# Designing a nanobody against a glutaredoxin domain

The target is a glutaredoxin domain-containing protein from Bacillaceae.

Target sequence: MEQLTLYTITSCIECGKIKSYLNKKEIPFEEINLFEQPNKQQELLNYTGDSIVPTIIHMGKVLEIGDL

Starting nanobody: QVQLQESGGGLVQPGGSLRLSCAASGLTSGDYIIGWFRQAPGKEREFVAMIEWNDGSTDYADSVKGRFTISRDNGKNTVYLQMDSLKPEDTAVYYCAAVSLRRYSPTRILLYFSWGQGTQVTVSS

Predicted complex (target, then binder):
């Protein structure tokens, strides 16, 4: 099943806005909090080249909110 | 460059207490999260506790809630982990970590992680 993956960090206001948007639109997603799982940072670097949050990944590609 | 130095580890009996310290230097203006992780032999490093530098908000792993308390020194760049009711399962190398949160754009934040060298905590009879 192809789900969106949302990379976040604790206490990130912009991450909270994205989560609220996805929940309101009832779009399912997996959240990866990079503070709680810092080893996942390498996955984000592989996709984007930077440790930037919030970042949405679907099918190996970065999505913008307007792509939903 | 953020640098972190842990101290306060040691050998303690089950039910005992230790207080770990993490001295941070090189913090610049901005937002930081500072926390503790631990790694037992043959296991992945796992989250223990965190504190937001600016507003003092805290969070804990379920396995330590009610036993561990994270805090910071007022006016100093030092974070503490008070560990009470210690169990053999708490035996691990404890690492301090800091994450700087820098605005990359109006909607995106760039993260930089810094790690300490670790301090051994051993809980044994």
């Amino acid at each position: 099943m192809e789900q969106l993956t949302l990379y976040t960090i604790t206490s990130c206001i912009e991450c909270g806005k994205i989560k609220s948007y996805l929940n309101k639109k009832e779009i399912p997603f997996e959240e990866i909090n990079l503070f709680e799982q810092p080893n996942k940072q390498q996955e984000l670097l592989n996709y984007t080249g930077d440790s930037i949050v919030p970042t949405i990944i679907h099918m190996g590609k970065v999505l913008e909110i307007g792509d939903l | 460059q953020v640098q972190l130095q842990e101290s306060g580890g040691g050998l303690v009996q089950p039910g005992g207490s230790l207080r770990l310290s993490c001295a941070a230097s090189g913090l610049t203006s901005g937002d930081y999260i500072i926390g503790w992780f631990r790694q037992a032999p043959g296991k992945e490093r796992e989250f223990v506790a965190m504190i937001e530098w600016n507003d003092g908000s805290t969070d804990y792993a379920d396995s330590v809630k009610g036993r561990f308390t994270i805090s910071r020194d007022n006016g100093k760049n030092t974070v503490y982990l008070q560990m009470d009711s210690l169990k053999p399962e708490d035996t691990a190398v404890y690492y301090c970590a800091a994450v700087s949160l820098r605005r990359y754009s109006p909607t995106r934040i760039l993260l930089y992680f810094s790690w300490g060298q670790g301090t051994q905590v051993t809980v044994s009879s």

The site spans the target's loop residues I9 to C12, L34 to E36 and D50 to P54, with helical I13, E14, P38 and Q41 alongside. Nanobody numbering is sequential. All structures and outcomes are computed, with each substitution's effect inferred from a predicted interface rather than measured. The starting nanobody is the first running best.

## CDR3 and the hydrophobic patch

The V99T+L101G+F113G variant's predicted affinity sinks far below the running best. The original CDR3 side chains cover the target's F35, I9, L34, P38 and Q41. The variant has no reliable pose, plausibly because glycines and a polar threonine offer too little hydrophobic surface.

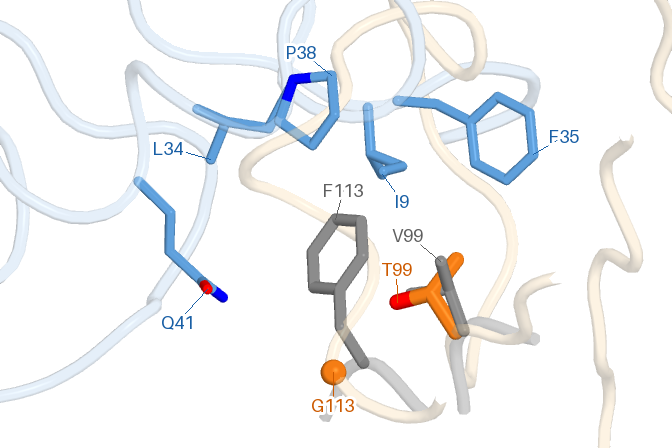
Binder F113G and V99T, overlaid on the earlier pose near target I9, L34, F35, P38 and Q41, with old side chains gray, new ones orange and target residues blue. Only one of the repeated predictions is pictured each time, with dashes for its possible hydrogen bonds; the description keeps to bonds found in a majority of the models.

Judged against the running best, G35S+I109L+L111V+F113L has a much looser predicted hold. Binder L111 ordinarily lies against target I9, L34 and V53, and the backbones at binder 109 and 111 hydrogen-bond to target V53 and S51. Smaller side chains at 111 and 113 may underfill this patch, though the pose is too uncertain to tell.

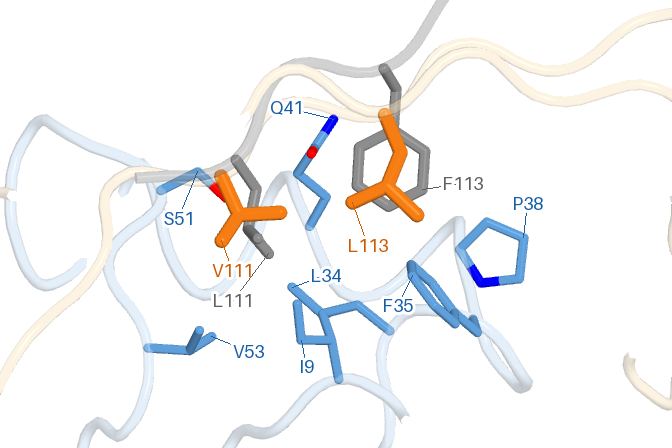
Binder L111V and F113L near target I9, L34, P38, Q41 and V53.

The next design is E52N+Y104D+L111Y, and the computed outcome is a steep decline, again without a dependable pose. Binder E52 had hydrogen-bonded to target S11. Aspartate at 104 is a poor chemical match for target I52, and tyrosine may be too large for the leucine's place at 111.

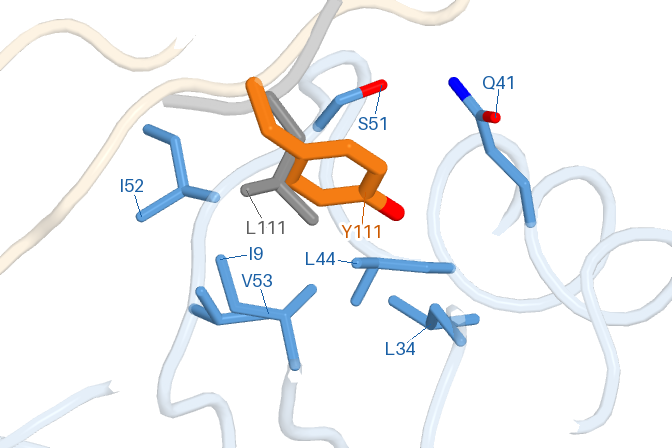
Binder L111Y near target I9, L34, S51 and V53.

The I33E+I34V+E52D+L111I variant is predicted to bind much worse. Binder I111 keeps the leucine's partners, but the shorter D52 no longer reaches target S11, and E33 sets a charge against target F35. Binder M50 and L101 also leave target T10 and I9, suggesting that this loop is poorly held.

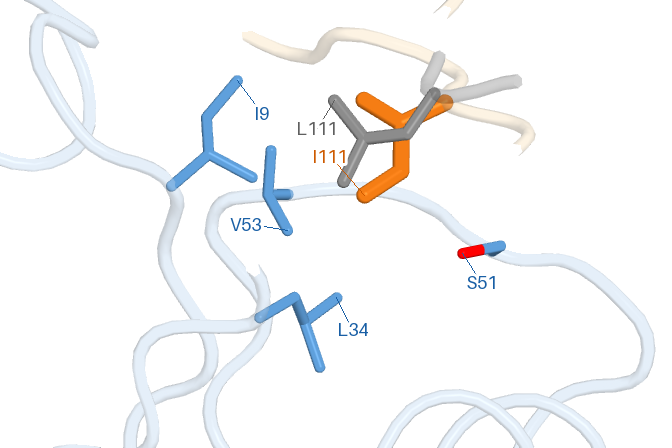
Binder L111I near target I9, L34, S51 and V53.

Modelled affinity for G35A+R103Y+F113M falls well below the running best. Where binder F113 covered target L34, P38 and Q41, methionine only grazes Q41, and binder L111 loses target L34 too. A broad ring probably fills this space better. Binder A35 makes no steady contact, and Y103 just brushes target E14.

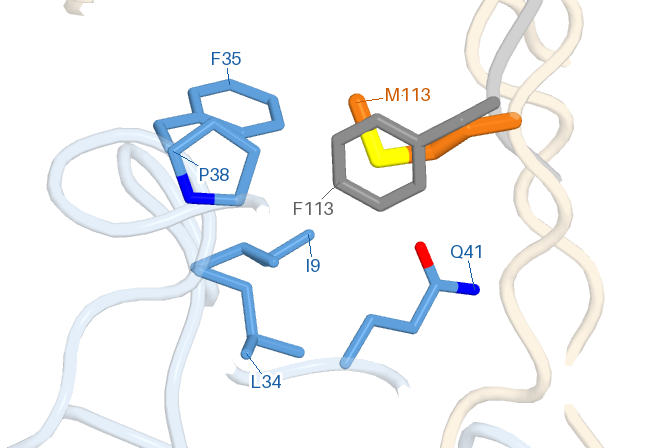
Binder F113M near target L34, P38 and Q41.

Against the running best, the expected hold of V99L+L111I is looser. Binder L99 adds target I9 to its contact with F35, and I111 retains the leucine's partners. These contacts do not explain the decline.

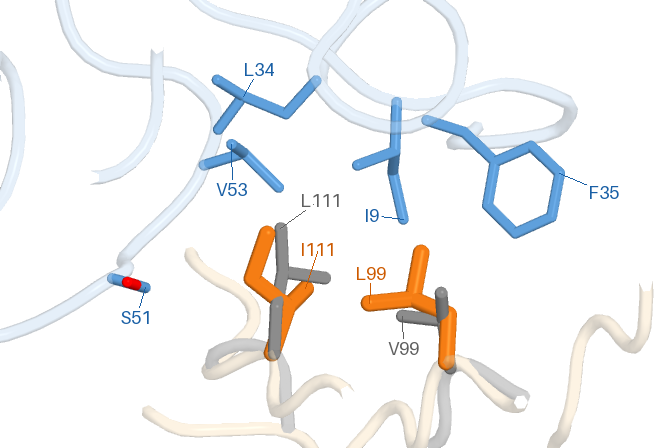
Binder L111I and V99L near target I9, L34, F35, S51 and V53.

## CDR3 along the target's D50 loop and E14

The substitutions Y104F+P106A+I109Y+L110R give a predicted improvement and become the running best. Binder Y109 keeps the backbone bond to target V53 and adds side-chain contact with C12 and E14. Binder R110 forms a salt bridge with target D50, which leucine only skimmed. F104 and A106 keep their predecessors' contacts. The added ring and charge pair are plausible causes, though neither is isolated.

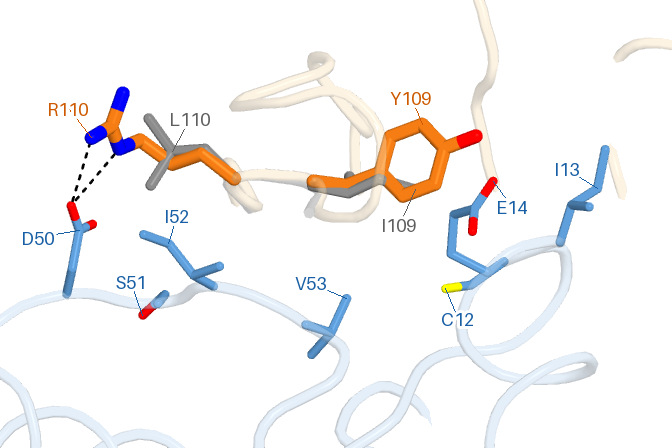
Binder I109Y and L110R near target C12, E14, D50 and V53.

In the model, I33F+L101Y+F113Y binds much worse. Binder I33 touched target I9, T10 and F35, whereas F33 reaches only F35, and binder E52 loses target S11. Binder Y101 stays against target I9, and Y113 gains a hydrogen bond to the target's L34 backbone. The bulkier 33 may displace the target's I9 to S11 loop.

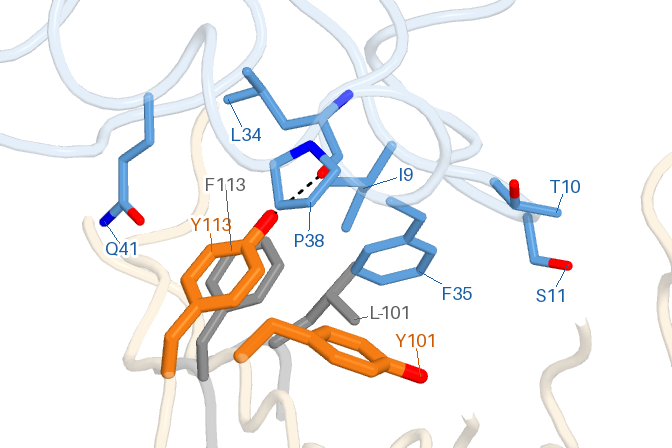
Binder F113Y and L101Y near target I9, L34, F35 and Q41.

The predicted affinity of F104I+Y109L+F113L drops below the running best. Binder I104 still meets target I52, but L109 gives up target C12 and E14, and L113 only skirts target P38 and Q41. The missing rings at 109 and 113 may outweigh a new salt bridge from binder R103 to target E14.

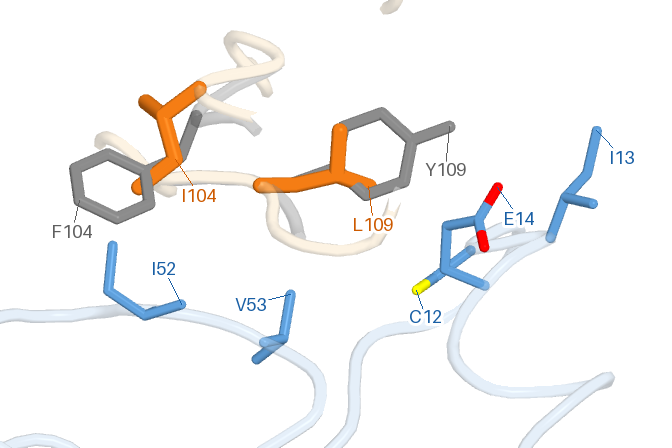
Binder Y109L and F104I near target C12, E14, I52 and V53.

## CDR1 and CDR2 beside the target's I9 loop

Compared with the running best, I33Y+Y109M is expected to hold far more loosely. Binder M109 keeps the backbone bond but loses target C12 and E14. Like phenylalanine, tyrosine at 33 retains only target F35, while binder M50 and E52 come away from target T10 and S11.

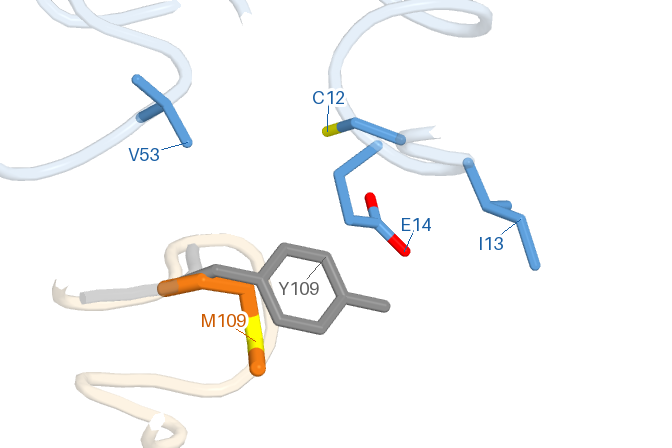
Binder Y109M near target C12, E14 and V53.

With M50L+F104L+L111R, the computed outcome is a large decline, and no trustworthy pose emerges. Binder M50 had touched target T10 and F35, and F104 target I52. The likeliest problem is R111, which would bury a charge among target I9, L34 and V53.

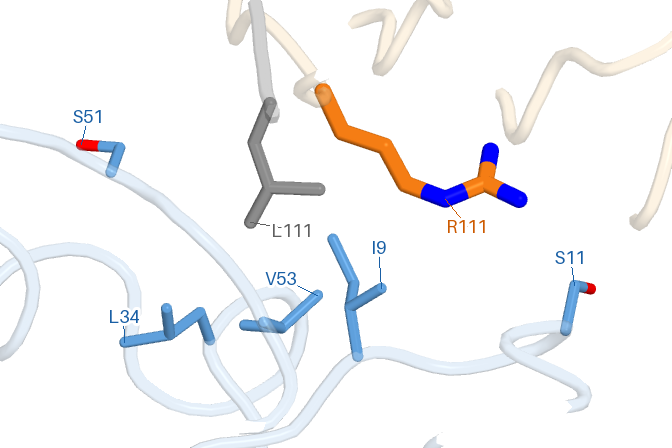
Binder L111R, overlaid on the earlier pose near target I9, L34 and V53.

The I33H+Y109M variant is predicted to bind much worse. Its losses match those of I33Y+Y109M, including target I9, T10 and S11. Every ring tried at binder 33 accompanies this pattern, suggesting a space suited to isoleucine, although M109 may share the blame here.

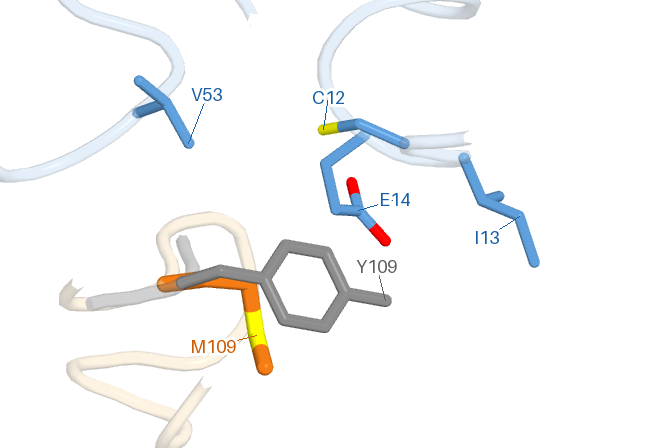
Binder Y109M beside target C12, I13, E14 and V53.

## Around the target's F35 and P38

Predicted affinity for D55S+A97L rises above the running best, and both substitutions carry forward. Binder A97 hardly reached target F35, whereas leucine rests against F35 and P38, and binder F113 regains P38. Position 55 has no steady contact before or after, so better hydrophobic filling is the likelier explanation.

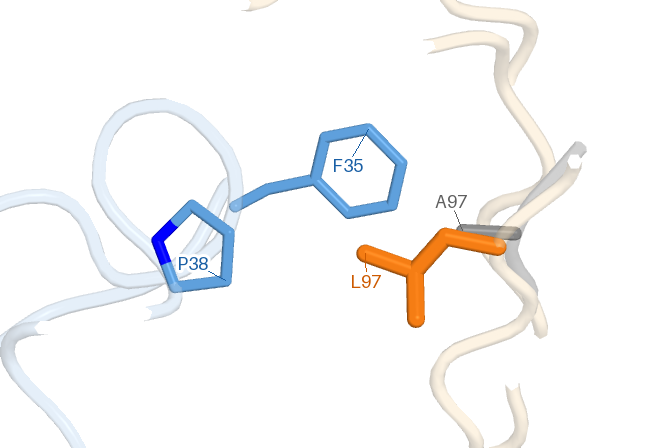
Binder A97L near target F35 and P38.

Set against this running best, L97Y+L101Y+L111I has a much looser modelled hold. Binder Y97 hydrogen-bonds to the target's F35 backbone and Y101 adds contact with F35, yet binder F37 loses that residue. Binder I33 leaves target I9 and T10, and I111 misses target L34. The tyrosines may crowd the patch.

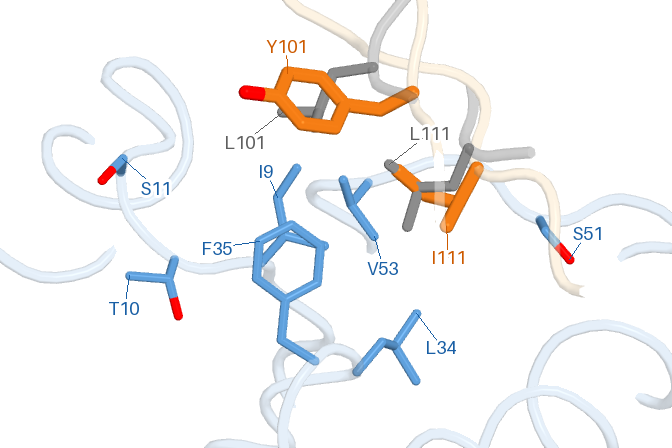
Binder L111I and L101Y near target I9, L34, F35 and V53.

The design E52I+R108A+F113Y brings a predicted improvement and becomes the running best. Binder Y113 keeps the ring contacts and hydrogen-bonds to the target's L34 backbone. Binder I52 still touches target T10 and S11, so the glutamate's hydrogen bond appears dispensable. Binder A108 has only glancing contact with target I52, while R103 pairs with target E14. F113Y also appeared in a much poorer design, so its own contribution is uncertain.

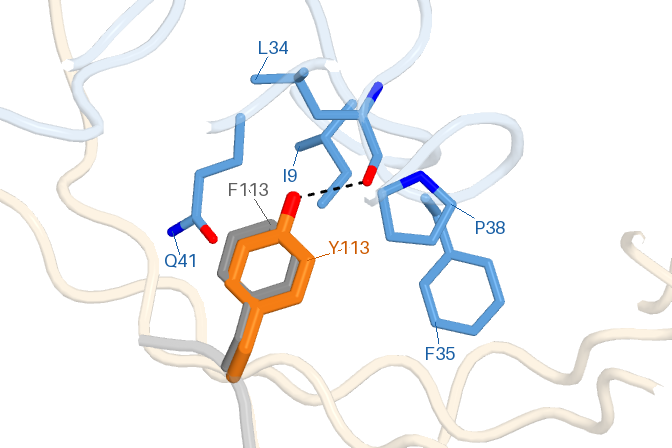
Binder F113Y near target L34, F35, P38 and Q41.

The G35D+T107S variant is expected to bind far worse. Binder S107 moves closer to target E14, but I33 loses target I9 and T10, and F47 loses target F35. Replacing the binder's glycine puts bulk and charge beside that phenylalanine, which may disturb the surrounding packing.

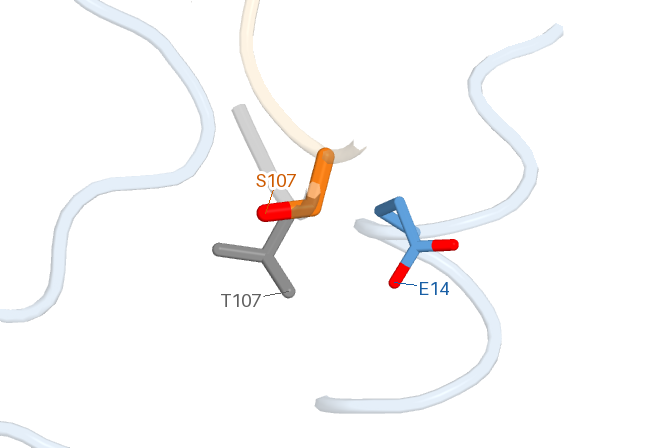
Binder T107S near target E14.

Computed affinity for I52T+V99F+Y109W sinks far below the running best. Binder T52 loses target T10 and S11, and F99 trades target I9 for P38. Binder W109 keeps the backbone bond but misses target C12 and E14, so an aromatic ring alone seems insufficient there.

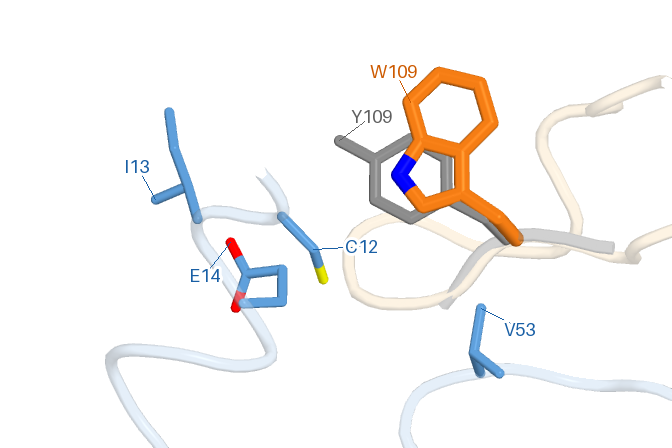
Binder Y109W near target C12, E14 and V53.

## The whole interface

The best design carries E52I+D55S+A97L+Y104F+P106A+R108A+I109Y+L110R+F113Y. Its interface is confidently modelled, and it is predicted to bind far better than the start.

Final sequence: QVQLQESGGGLVQPGGSLRLSCAASGLTSGDYIIGWFRQAPGKEREFVAMIIWNSGSTDYADSVKGRFTISRDNGKNTVYLQMDSLKPEDTAVYYCLAVSLRRFSATAYRLYYSWGQGTQVTVSS

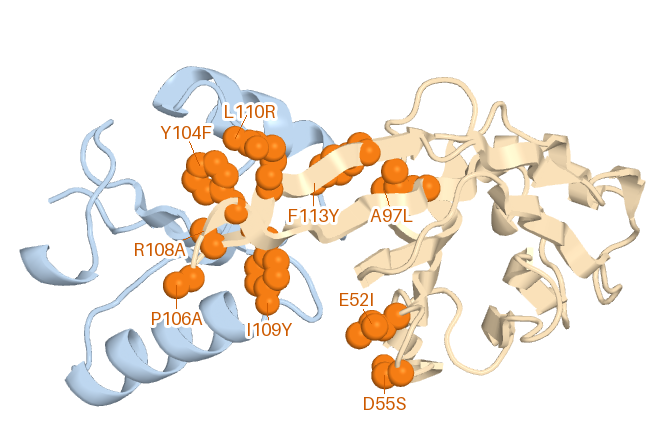
The final complex, with the target pale blue, the binder pale orange and substituted side chains as orange spheres.

The predictions favor closely fitted hydrophobic cover over the target's I9, L34, F35 and P38. The binder supplies it through aliphatic I33, L97, V99, L101 and L111, supported by M50 and framework F37, F47 and W115. A phenylalanine or tyrosine at 113 spans target L34, P38 and Q41.

Backbone hydrogen bonds from binder 109 and 111 engage target V53 and S51. Around them, the models favor tyrosine at 109 against target C12 and E14, and arginines at 110 and 103 opposite target D50 and E14. Binder F104 covers target I52, while binder I52 meets target T10 and S11.

The predictions argue against rings at binder 33, 97, 99 and 101, charges within the hydrophobic patch, shrinking 113, and replacing G35 or L111. Because substitutions always came in groups, these preferences remain inferences.